Side-chain variants of a nanobody modelled against caspase 8

A binder for this largely helical site on caspase 8 has to cover exposed nonpolar side chains while accommodating the acidic, basic and amide groups around them. Burying nonpolar surface is generally favourable, but polar groups that lose their water need new partners. A series of nanobody (VHH) variants was ranked against this mixed surface.

Target sequence: MDFSRNLYDIGEQLDSEDLASLKFLSLDYIPQRKQEPIKDALMLFQRLQEKRMLEESNLSFLKELLFRINRLDLLITYLNTRKEEMERELQTPGRAQISAYSFSPP

Starting nanobody sequence: ELQLVESGGGLVQAGGSLTVSCAASGFTLSDDVNGWSRQAPGKERELVAYITESGRTNYEDTVKGRFTISRDNAKNTLYLQMNSLKPEDTAMYYCARVDVRDYGYVYWGQGTQVTVSG

This is the structural model for those sequences.
């Protein structure tokens, strides 16, 4: 797999609605203030790489993101991952990485 | 003057049902991604469900099949129908606006408490 080319191609297929959903799902890892300069999917991917959540050897968070925004087409085309595989992985305790966002009560 | 006002929270017995609502003003809900998150005392907030601008819905695994997110565009109101409630669903439920045109900037309501006993 050509990691950089696949990220570029995935990013080009994600629209503004997809970006909004991805940023919402990423709030646990990239707080809102730090998300403000992120204006496209490629910038989001760069930020995830800086946090060591997206690497050539670790695509699990990206796969979970794409699965949850229902971009199964991108999972199979660019990441060779089927819906059923994700369903099995995310049912395993501790494998899901999209968790509660930290929030201070009023 | 953007506002998100949640309502409809309360006390319900395990196995029961409850609908929470989020009335929006100052923007049009159907132009954005809208969602519900929840936070139990002493725990991190977690995503519950969202509905996209185009109407696609997504649910956290633990609520799928029990909760239904919906939007009434004429009333500019977001809903979360919660069925088969469990004590683990006890939390403050927050409405979210995810502004598609401002690159996913998130606005939060003040929340409505849901308490599931039994």
């Amino acid at each position: 797999m050509d990691f950089s080319r696949n990220l570029y191609d995935i990013g080009e297929q994600l629209d503004s609605e997809d970006l909004a959903s991805l940023k919402f799902l990423s709030l646990d890892y990239i707080p809102q203030r730090k998300q403000e300069p992120i204006k496209d999917a490629l910038m989001l991917f760069q930020r995830l790489q800086e946090k060591r959540m997206l690497e050539e050897s670790n695509l699990s968070f990206l796969k979970e993101l794409l699965f949850r925004i229902n971009r199964l087409d991108l999972l199979i085309t660019y990441l060779n991952t089927r819906k059923e595989e994700m369903e099995r992985e995310l049912q395993t305790p501790g494998r899901a990485q999209i968790s509660a966002y930290s929030f201070s009560p009023p | 003057e953007l506002q998100l006002v949640e309502s409809g929270g309360g006390l319900v017995q395990a196995g029961g049902s409850l609908t929470v609502s989020c009335a929006a003003s100052g923007f049009t809900l159907s132009d954005d991604v809208n969602g519900w998150s929840r936070q139990a005392p002493g725990k991190e907030r977690e995503l519950v469900a969202y509905i996209t601008e185009s109407g696609r819905t997504n649910y956290e695994d633990t609520v799928k099949g029990r909760f239904t997110i919906s939007r009434d565009n004429a009333k500019n109101t977001l809903y979360l129908q919660m069925n088969s409630l469990k004590p683990e669903d006890t939390a403050m439920y927050y409405c979210a606006r995810v502004d598609v045109r401002d690159y996913g900037y998130v606005y939060w309501g003040q929340g409505t408490q849901v308490t599931v006993s039994g």

All structures and binding outcomes were computational predictions, and none was measured. Residues are numbered sequentially along each chain, not by an antibody scheme. Each variant was made from, and compared with, the current lead, initially the starting nanobody.

1. Y50W/Y59L changed two CDR2 tyrosines. Tyr50 had rested against target Ser21, Phe24 and Leu25 and hydrogen-bonded to the backbone of target Arg68, a residue that Tyr59 only grazed. Following these mutations, the nanobody was predicted to bind far more weakly. No reliable pose emerged. Tryptophan is larger and lacks the tyrosine hydroxyl, which may have spoiled the fit at position 50, although neither mutation was tested alone.

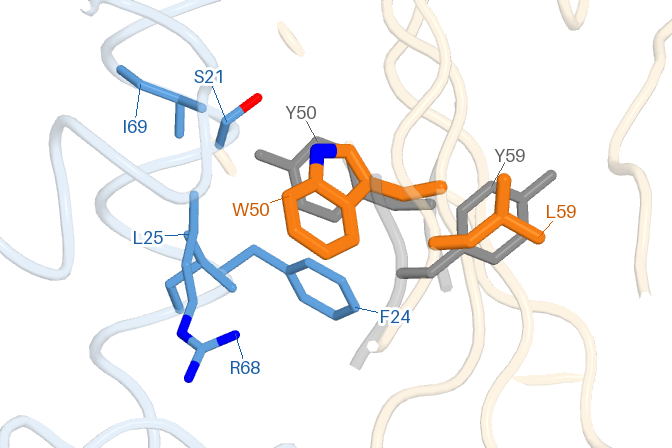
Y50W/Y59L, with old side chains in gray, new ones in orange, and target Ser21, Phe24, Leu25, Arg68 and Ile69 in blue. The close-ups each come from a single predicted structure, whose polar contacts are dashed; the discussion ignores those that don't recur across predictions.

2. T52S/V106A trimmed two side chains. Thr52 in CDR2 had touched and hydrogen-bonded to target Glu17, while Val106 in CDR3 had contacted target Phe24 and Gln32, with a backbone hydrogen bond to the latter. Per the model, the pair probably lowered affinity sharply. The complex could not be placed with confidence. Lost nonpolar packing was a plausible cause, but could not be assigned to either position.

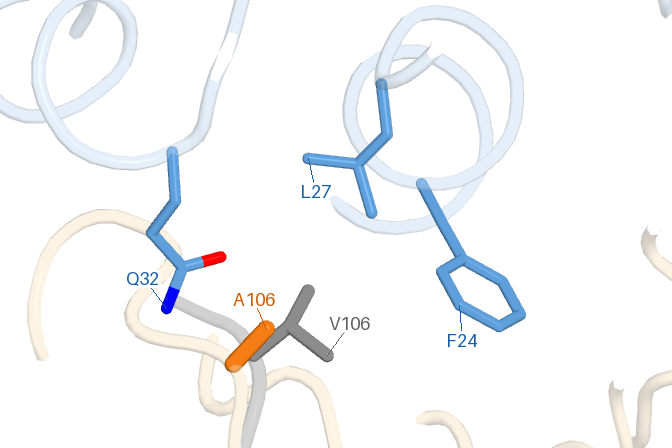
V106A, overlaid on the earlier design's pose, with target Phe24, Leu27 and Gln32.

3. G35D replaced a CDR1 glycine that had lain just within reach of target Phe24. With G35D in place, predicted engagement was far worse than for the current lead. No dependable binding geometry was obtained. The aspartate probably forced both bulk and charge into a small space beside the aromatic ring.

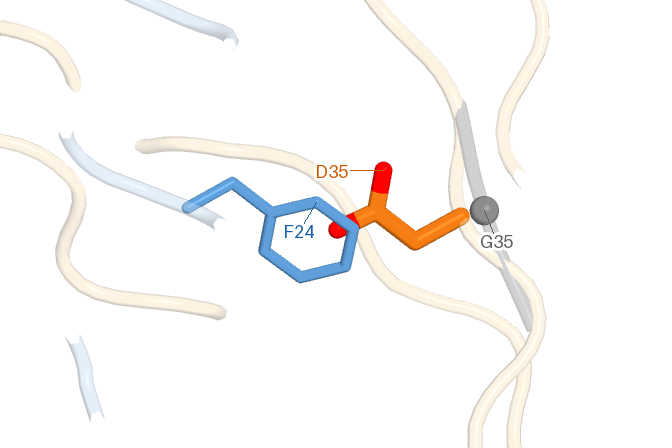
G35D, overlaid on the earlier design's pose, with target Phe24.

4. V106I added one carbon to the valine that lay against target Phe24 and Gln32. Following this mutation, the nanobody was predicted to bind far more strongly, and the variant became the current lead. Ile106 kept the backbone hydrogen bond to target Gln32 and packed against both Phe24 and Leu27, suggesting fuller coverage of the nonpolar patch. Binder Trp108 also gained a hydrogen bond to target Gln32. These gains apparently outweighed the loss of hydrogen bonds from binder Thr52 and Ser54 to target Glu17, and of a salt bridge from binder Arg56 to target Asp18.

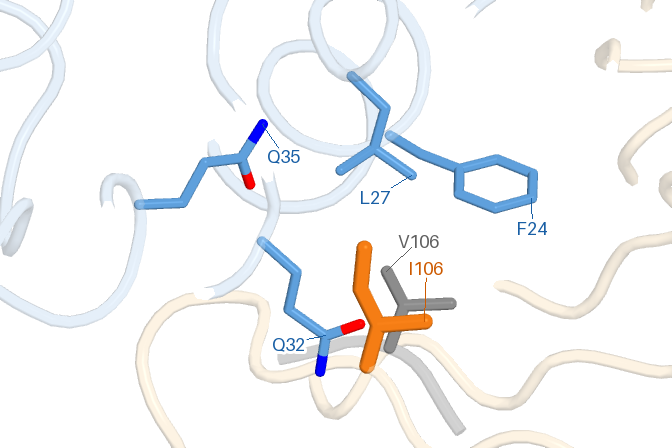
V106I with target Phe24, Leu27, Gln32 and Gln35.

5. E53P replaced a CDR2 glutamate whose backbone had hydrogen-bonded to target Glu17, with the two negative charges close together. Per the model, E53P probably boosted affinity, and it was carried forward with V106I. Pro53 rested against target Glu17 without the hydrogen bond. Relief of charge repulsion was the likely benefit.

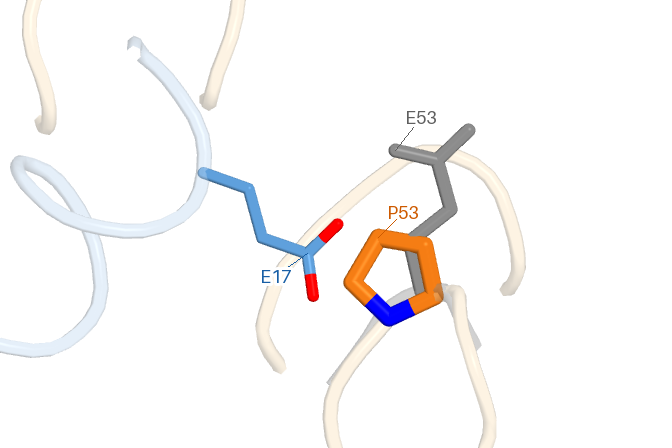
E53P with target Glu17.

6. A96L enlarged a CDR3 alanine that had sat against target Phe24. With leucine in place, the target was expected to be engaged far less well than by the current lead. The prediction gave no trustworthy pose. Leucine preserved the nonpolar character, so crowding in a space suited to a methyl group was the likely cause.

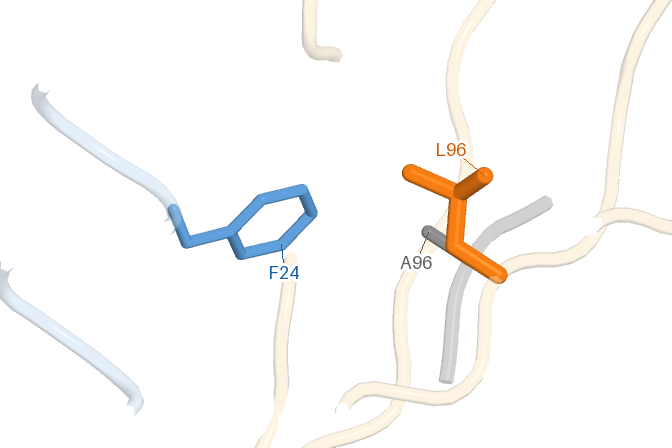
A96L with target Phe24.

7. A96E put an acidic side chain at the same point of contact with target Phe24. Following this mutation, computed binding was far weaker, and the binding mode was again uncertain. Glutamate, like leucine, probably exceeded the available room, with the added cost of burying a charge.

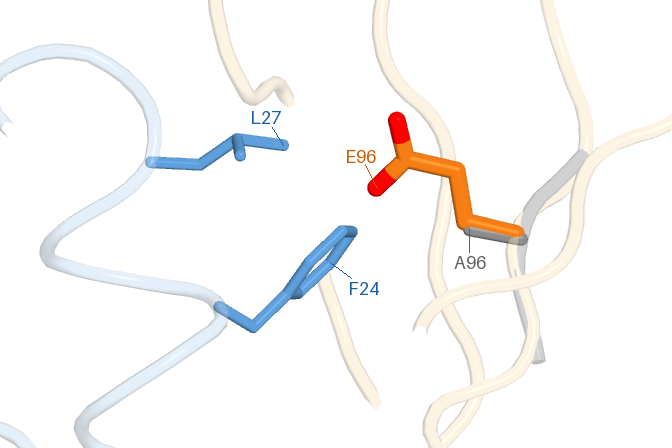
A96E, overlaid on the earlier design's pose, with target Phe24 and Leu27.

8. T52N replaced the threonine that, in the current lead, again hydrogen-bonded to target Glu17. Per the model, T52N probably left affinity about the same, and it was not carried forward. Asn52 also bonded to target Glu17, suggesting that an amide could stand in for the hydroxyl as a donor.

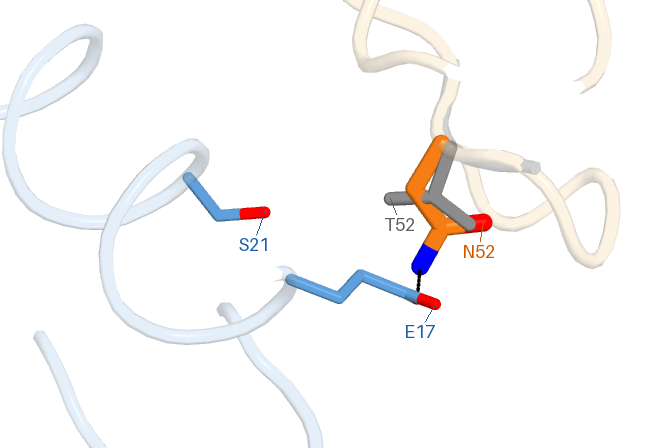
T52N with target Glu17 and Ser21.

9. I106H replaced the isoleucine that, in the current lead, contacted target Leu27 and made a backbone hydrogen bond to target Gln32. With histidine in place, modelled engagement was far worse. No reliable contacts could be assigned. A flat, polar ring was probably a poor substitute for a branched hydrocarbon on this patch.

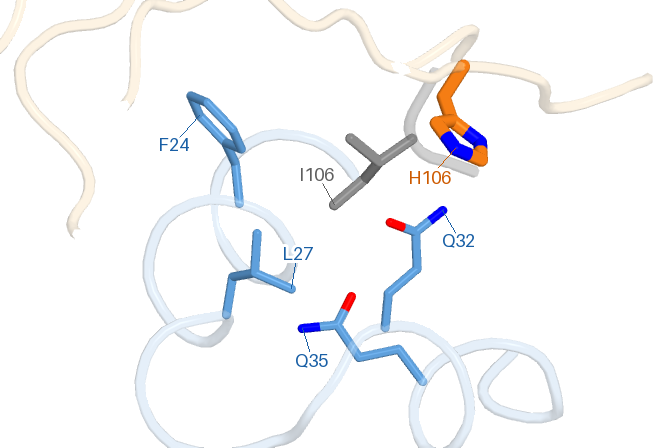
I106H, overlaid on the earlier design's pose, with target Phe24, Leu27, Gln32 and Gln35.

10. Y103W enlarged a CDR3 tyrosine that had lain against target Lys39 and hydrogen-bonded through its backbone to target Lys23. Following this mutation, the nanobody was predicted to bind more weakly. Trp103 kept both interactions and reached target Leu19, but a backbone hydrogen bond from binder Tyr59 to target Arg68 disappeared. The larger ring may have fitted less well despite touching more of the target.

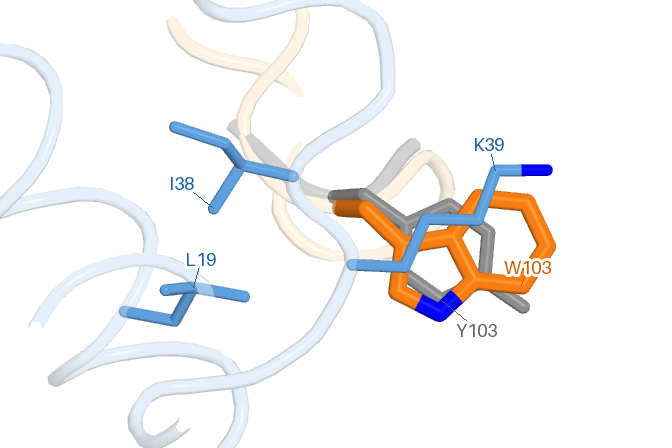
Y103W with target Leu19, Ile38 and Lys39.

11. G104Y added an aromatic ring at a CDR3 glycine that had only brushed target Ala20 and Lys23. Per the model, it probably lowered affinity greatly. Tyr104 contacted target Ser16, Leu19, Ala20 and Ile38 and made a backbone hydrogen bond to target Lys23, while binder Tyr103 and Ile106 also gained contacts. However, binder Val100 left target Ser16 and Glu17, and binder Tyr59 lost its bond to target Arg68. The ring probably rearranged the loop at a cost that the new contacts did not repay.

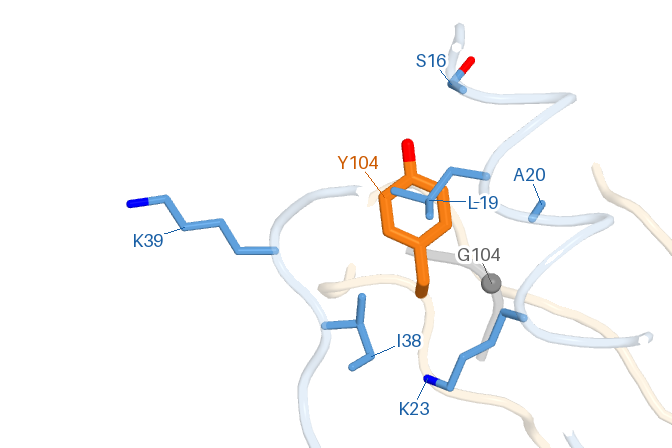
G104Y with target Ser16, Leu19, Ala20, Lys23, Ile38 and Lys39.

12. G35S placed a small, neutral side chain at the glycine bordering target Phe24. With serine in place, predicted engagement was far worse than for the current lead. Ser35 met target Phe24 and the pose shifted. Binder Ile106 gained contact with that ring, and binder Arg56 traded packing against target Asn70 for a salt bridge to Glu17, while binder Leu47 and Tyr59 lost interactions with target Leu25 and Arg68, respectively. Together with G35D, this suggested that even a small side chain crowded the site.

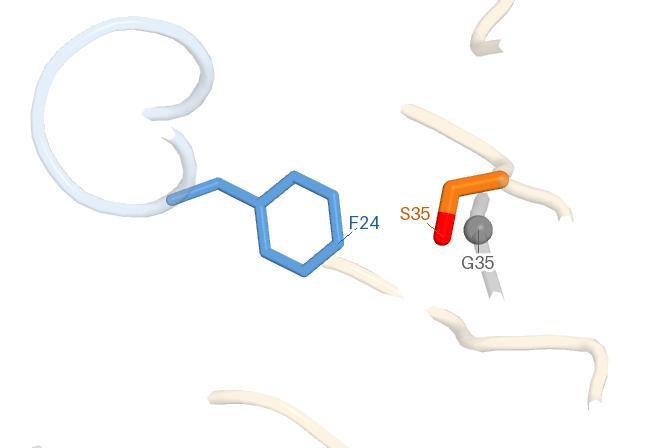
G35S with target Phe24.

13. Y103Q exchanged the ring lying against target Lys39 for a flexible amide side chain. Following this mutation, binding was expected to be weaker. Gln103 retained that contact and the backbone hydrogen bond to target Lys23, so the contacts alone did not explain the decline.

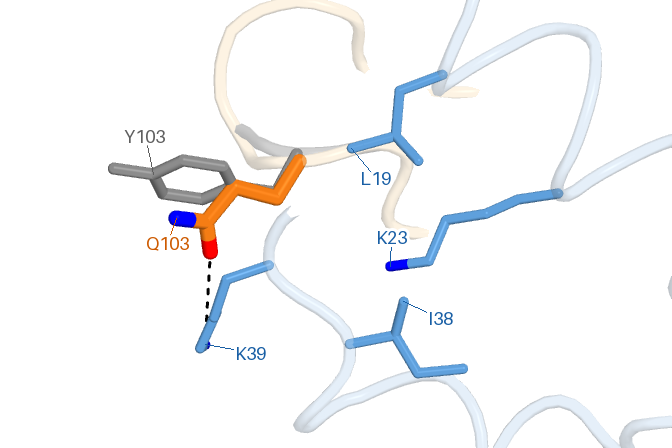
Y103Q with target Leu19, Lys23, Ile38 and Lys39.

14. Y103G removed the same side chain from beside target Lys39 altogether. Per the model, Y103G probably lowered affinity. The backbone bond to target Lys23 survived, but the packing against Lys39 did not. Taken with the tryptophan and glutamine variants, this suggested that the size and shape of tyrosine suited the position.

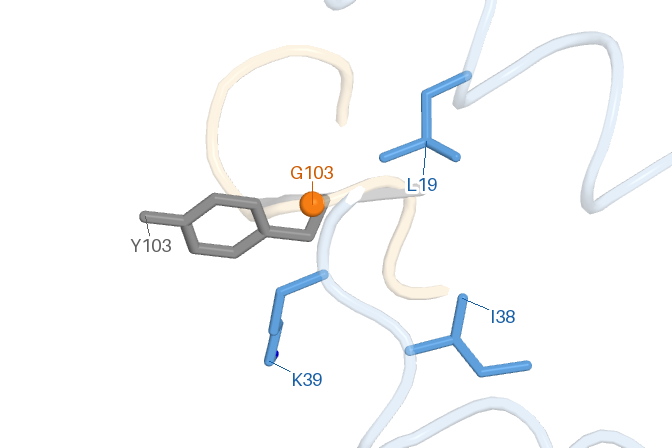
Y103G with target Leu19, Ile38 and Lys39.

15. Y50R/V100A altered CDR2 and CDR3. Tyr50 had covered target Ser21, Phe24 and Leu25 and bonded to the backbone of target Arg68, while Val100 had contacted target Ser16 and Glu17. With both mutations in place, computed engagement was far worse. No convincing pose was found. A charge beside nonpolar target residues, reduced packing at position 100, or both could have been responsible.

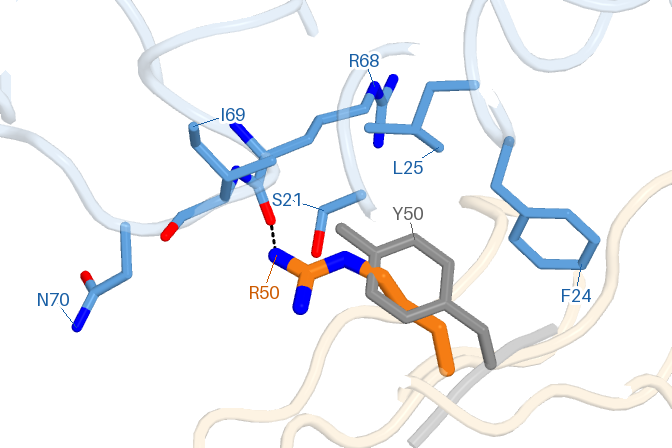
Y50R with target Ser21, Phe24, Leu25, Arg68, Ile69 and Asn70.

16. V33I/I106L made two conservative exchanges. Val33 in CDR1 had lightly touched target Glu17, Ala20 and Ser21, and Ile106 had contacted target Leu27 while its backbone bonded to target Gln32. Following these mutations, predicted binding was far weaker, and the complex was poorly defined. Altered branching at position 106 or extra bulk at position 33 may have disturbed a close fit, but the effects were not separated.

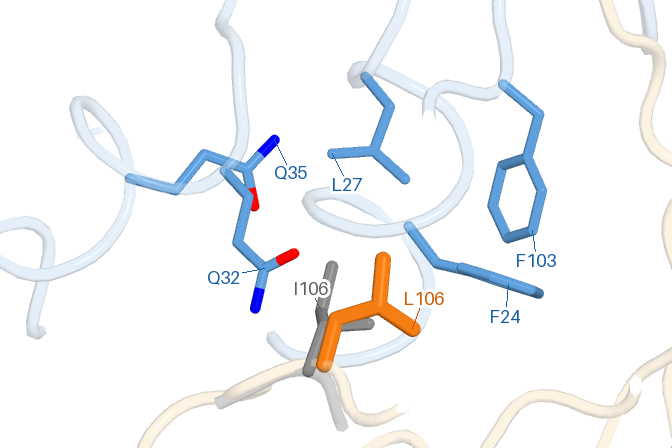
I106L with target Phe24, Leu27, Gln32, Gln35 and Phe103.

17. P53R/D102N replaced the proline resting against target Glu17 and a CDR3 aspartate that had no consistent target contact. Per the model, the pair probably boosted affinity, and the variant became the current lead. Arg53 lay against target Glu17, forming a salt bridge and a backbone hydrogen bond, and binder Val33 also packed against that glutamate. Asn102 made no lasting contact. Charge complementarity was a likely contributor, consistent with E53P, although an effect of D102N could not be excluded.

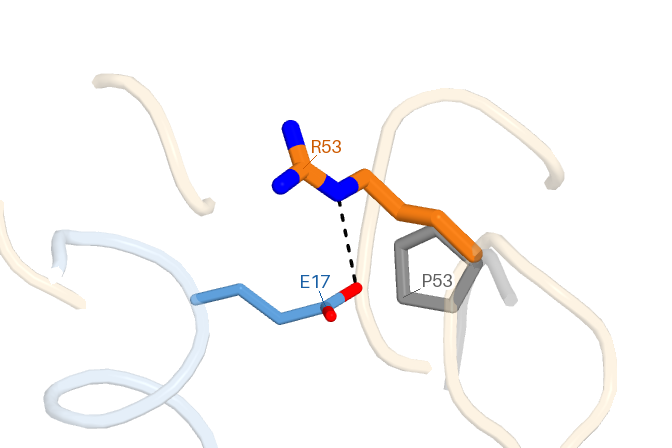
P53R with target Glu17.

18. V98W enlarged a CDR3 valine seated against target Ala20 and Phe24. With tryptophan in place, the target was predicted to be engaged far less well than by the current lead. The model did not settle on a pose. The indole was probably too large for the space against the target helix.

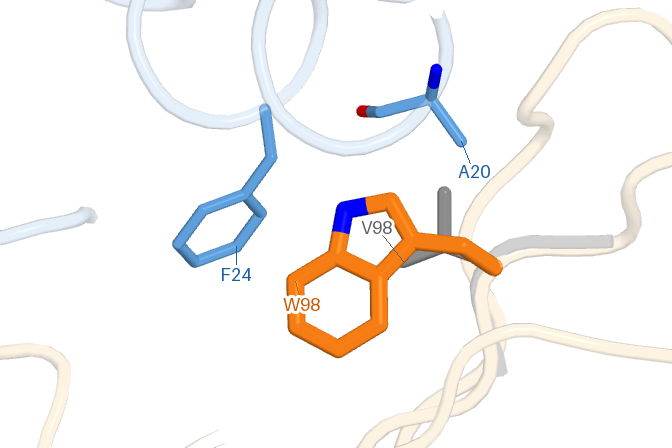
V98W with target Ala20 and Phe24.

The best design overall was variant 17, which carried E53R/D102N/V106I relative to the starting nanobody. It was predicted to bind far more strongly than the start, and its interface was modelled with confidence.

Final sequence: ELQLVESGGGLVQAGGSLTVSCAASGFTLSDDVNGWSRQAPGKERELVAYITRSGRTNYEDTVKGRFTISRDNAKNTLYLQMNSLKPEDTAMYYCARVDVRNYGYIYWGQGTQVTVSG

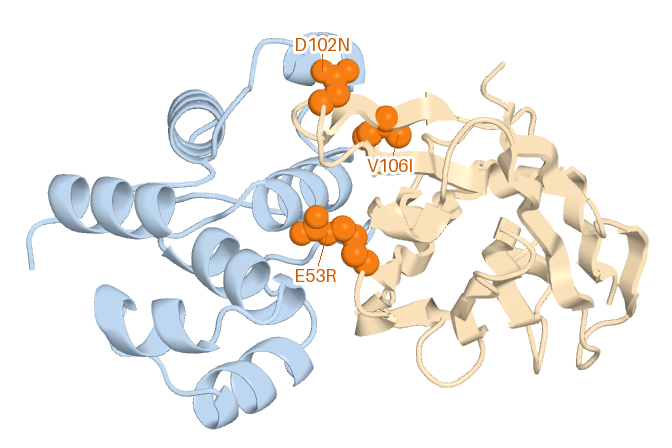
The whole final complex, with the target in pale blue, the binder in pale orange and the side chains changed by E53R/D102N/V106I as orange spheres.

Overall, the predictions favoured a closely fitted nonpolar surface around target Phe24, supplied by binder Leu47, Tyr50, Ala96, Val98, Ile106 and Trp108, with the last two also covering target Leu27. Isoleucine was the preferred residue among those tried at position 106. Hydrogen bonds bordered this core, from binder Tyr50 and Asn58 to target Arg68, and from binder Trp108 and the Ile106 backbone to target Gln32. Near target Glu17, the predictions favoured a non-acidic residue at binder position 53, with arginine ranking highest alongside D102N, and accepted threonine or asparagine at position 52. Tyrosine was preferred at binder position 103, against target Lys39.

The predictions disfavoured side chains at binder Gly35, bulk at Ala96, Val98 or Gly104, polar or charged groups against the nonpolar patch, and negative charge beside target Glu17. They favoured keeping the binder small where the target approached closely, and adding nonpolar volume only where there was room for it.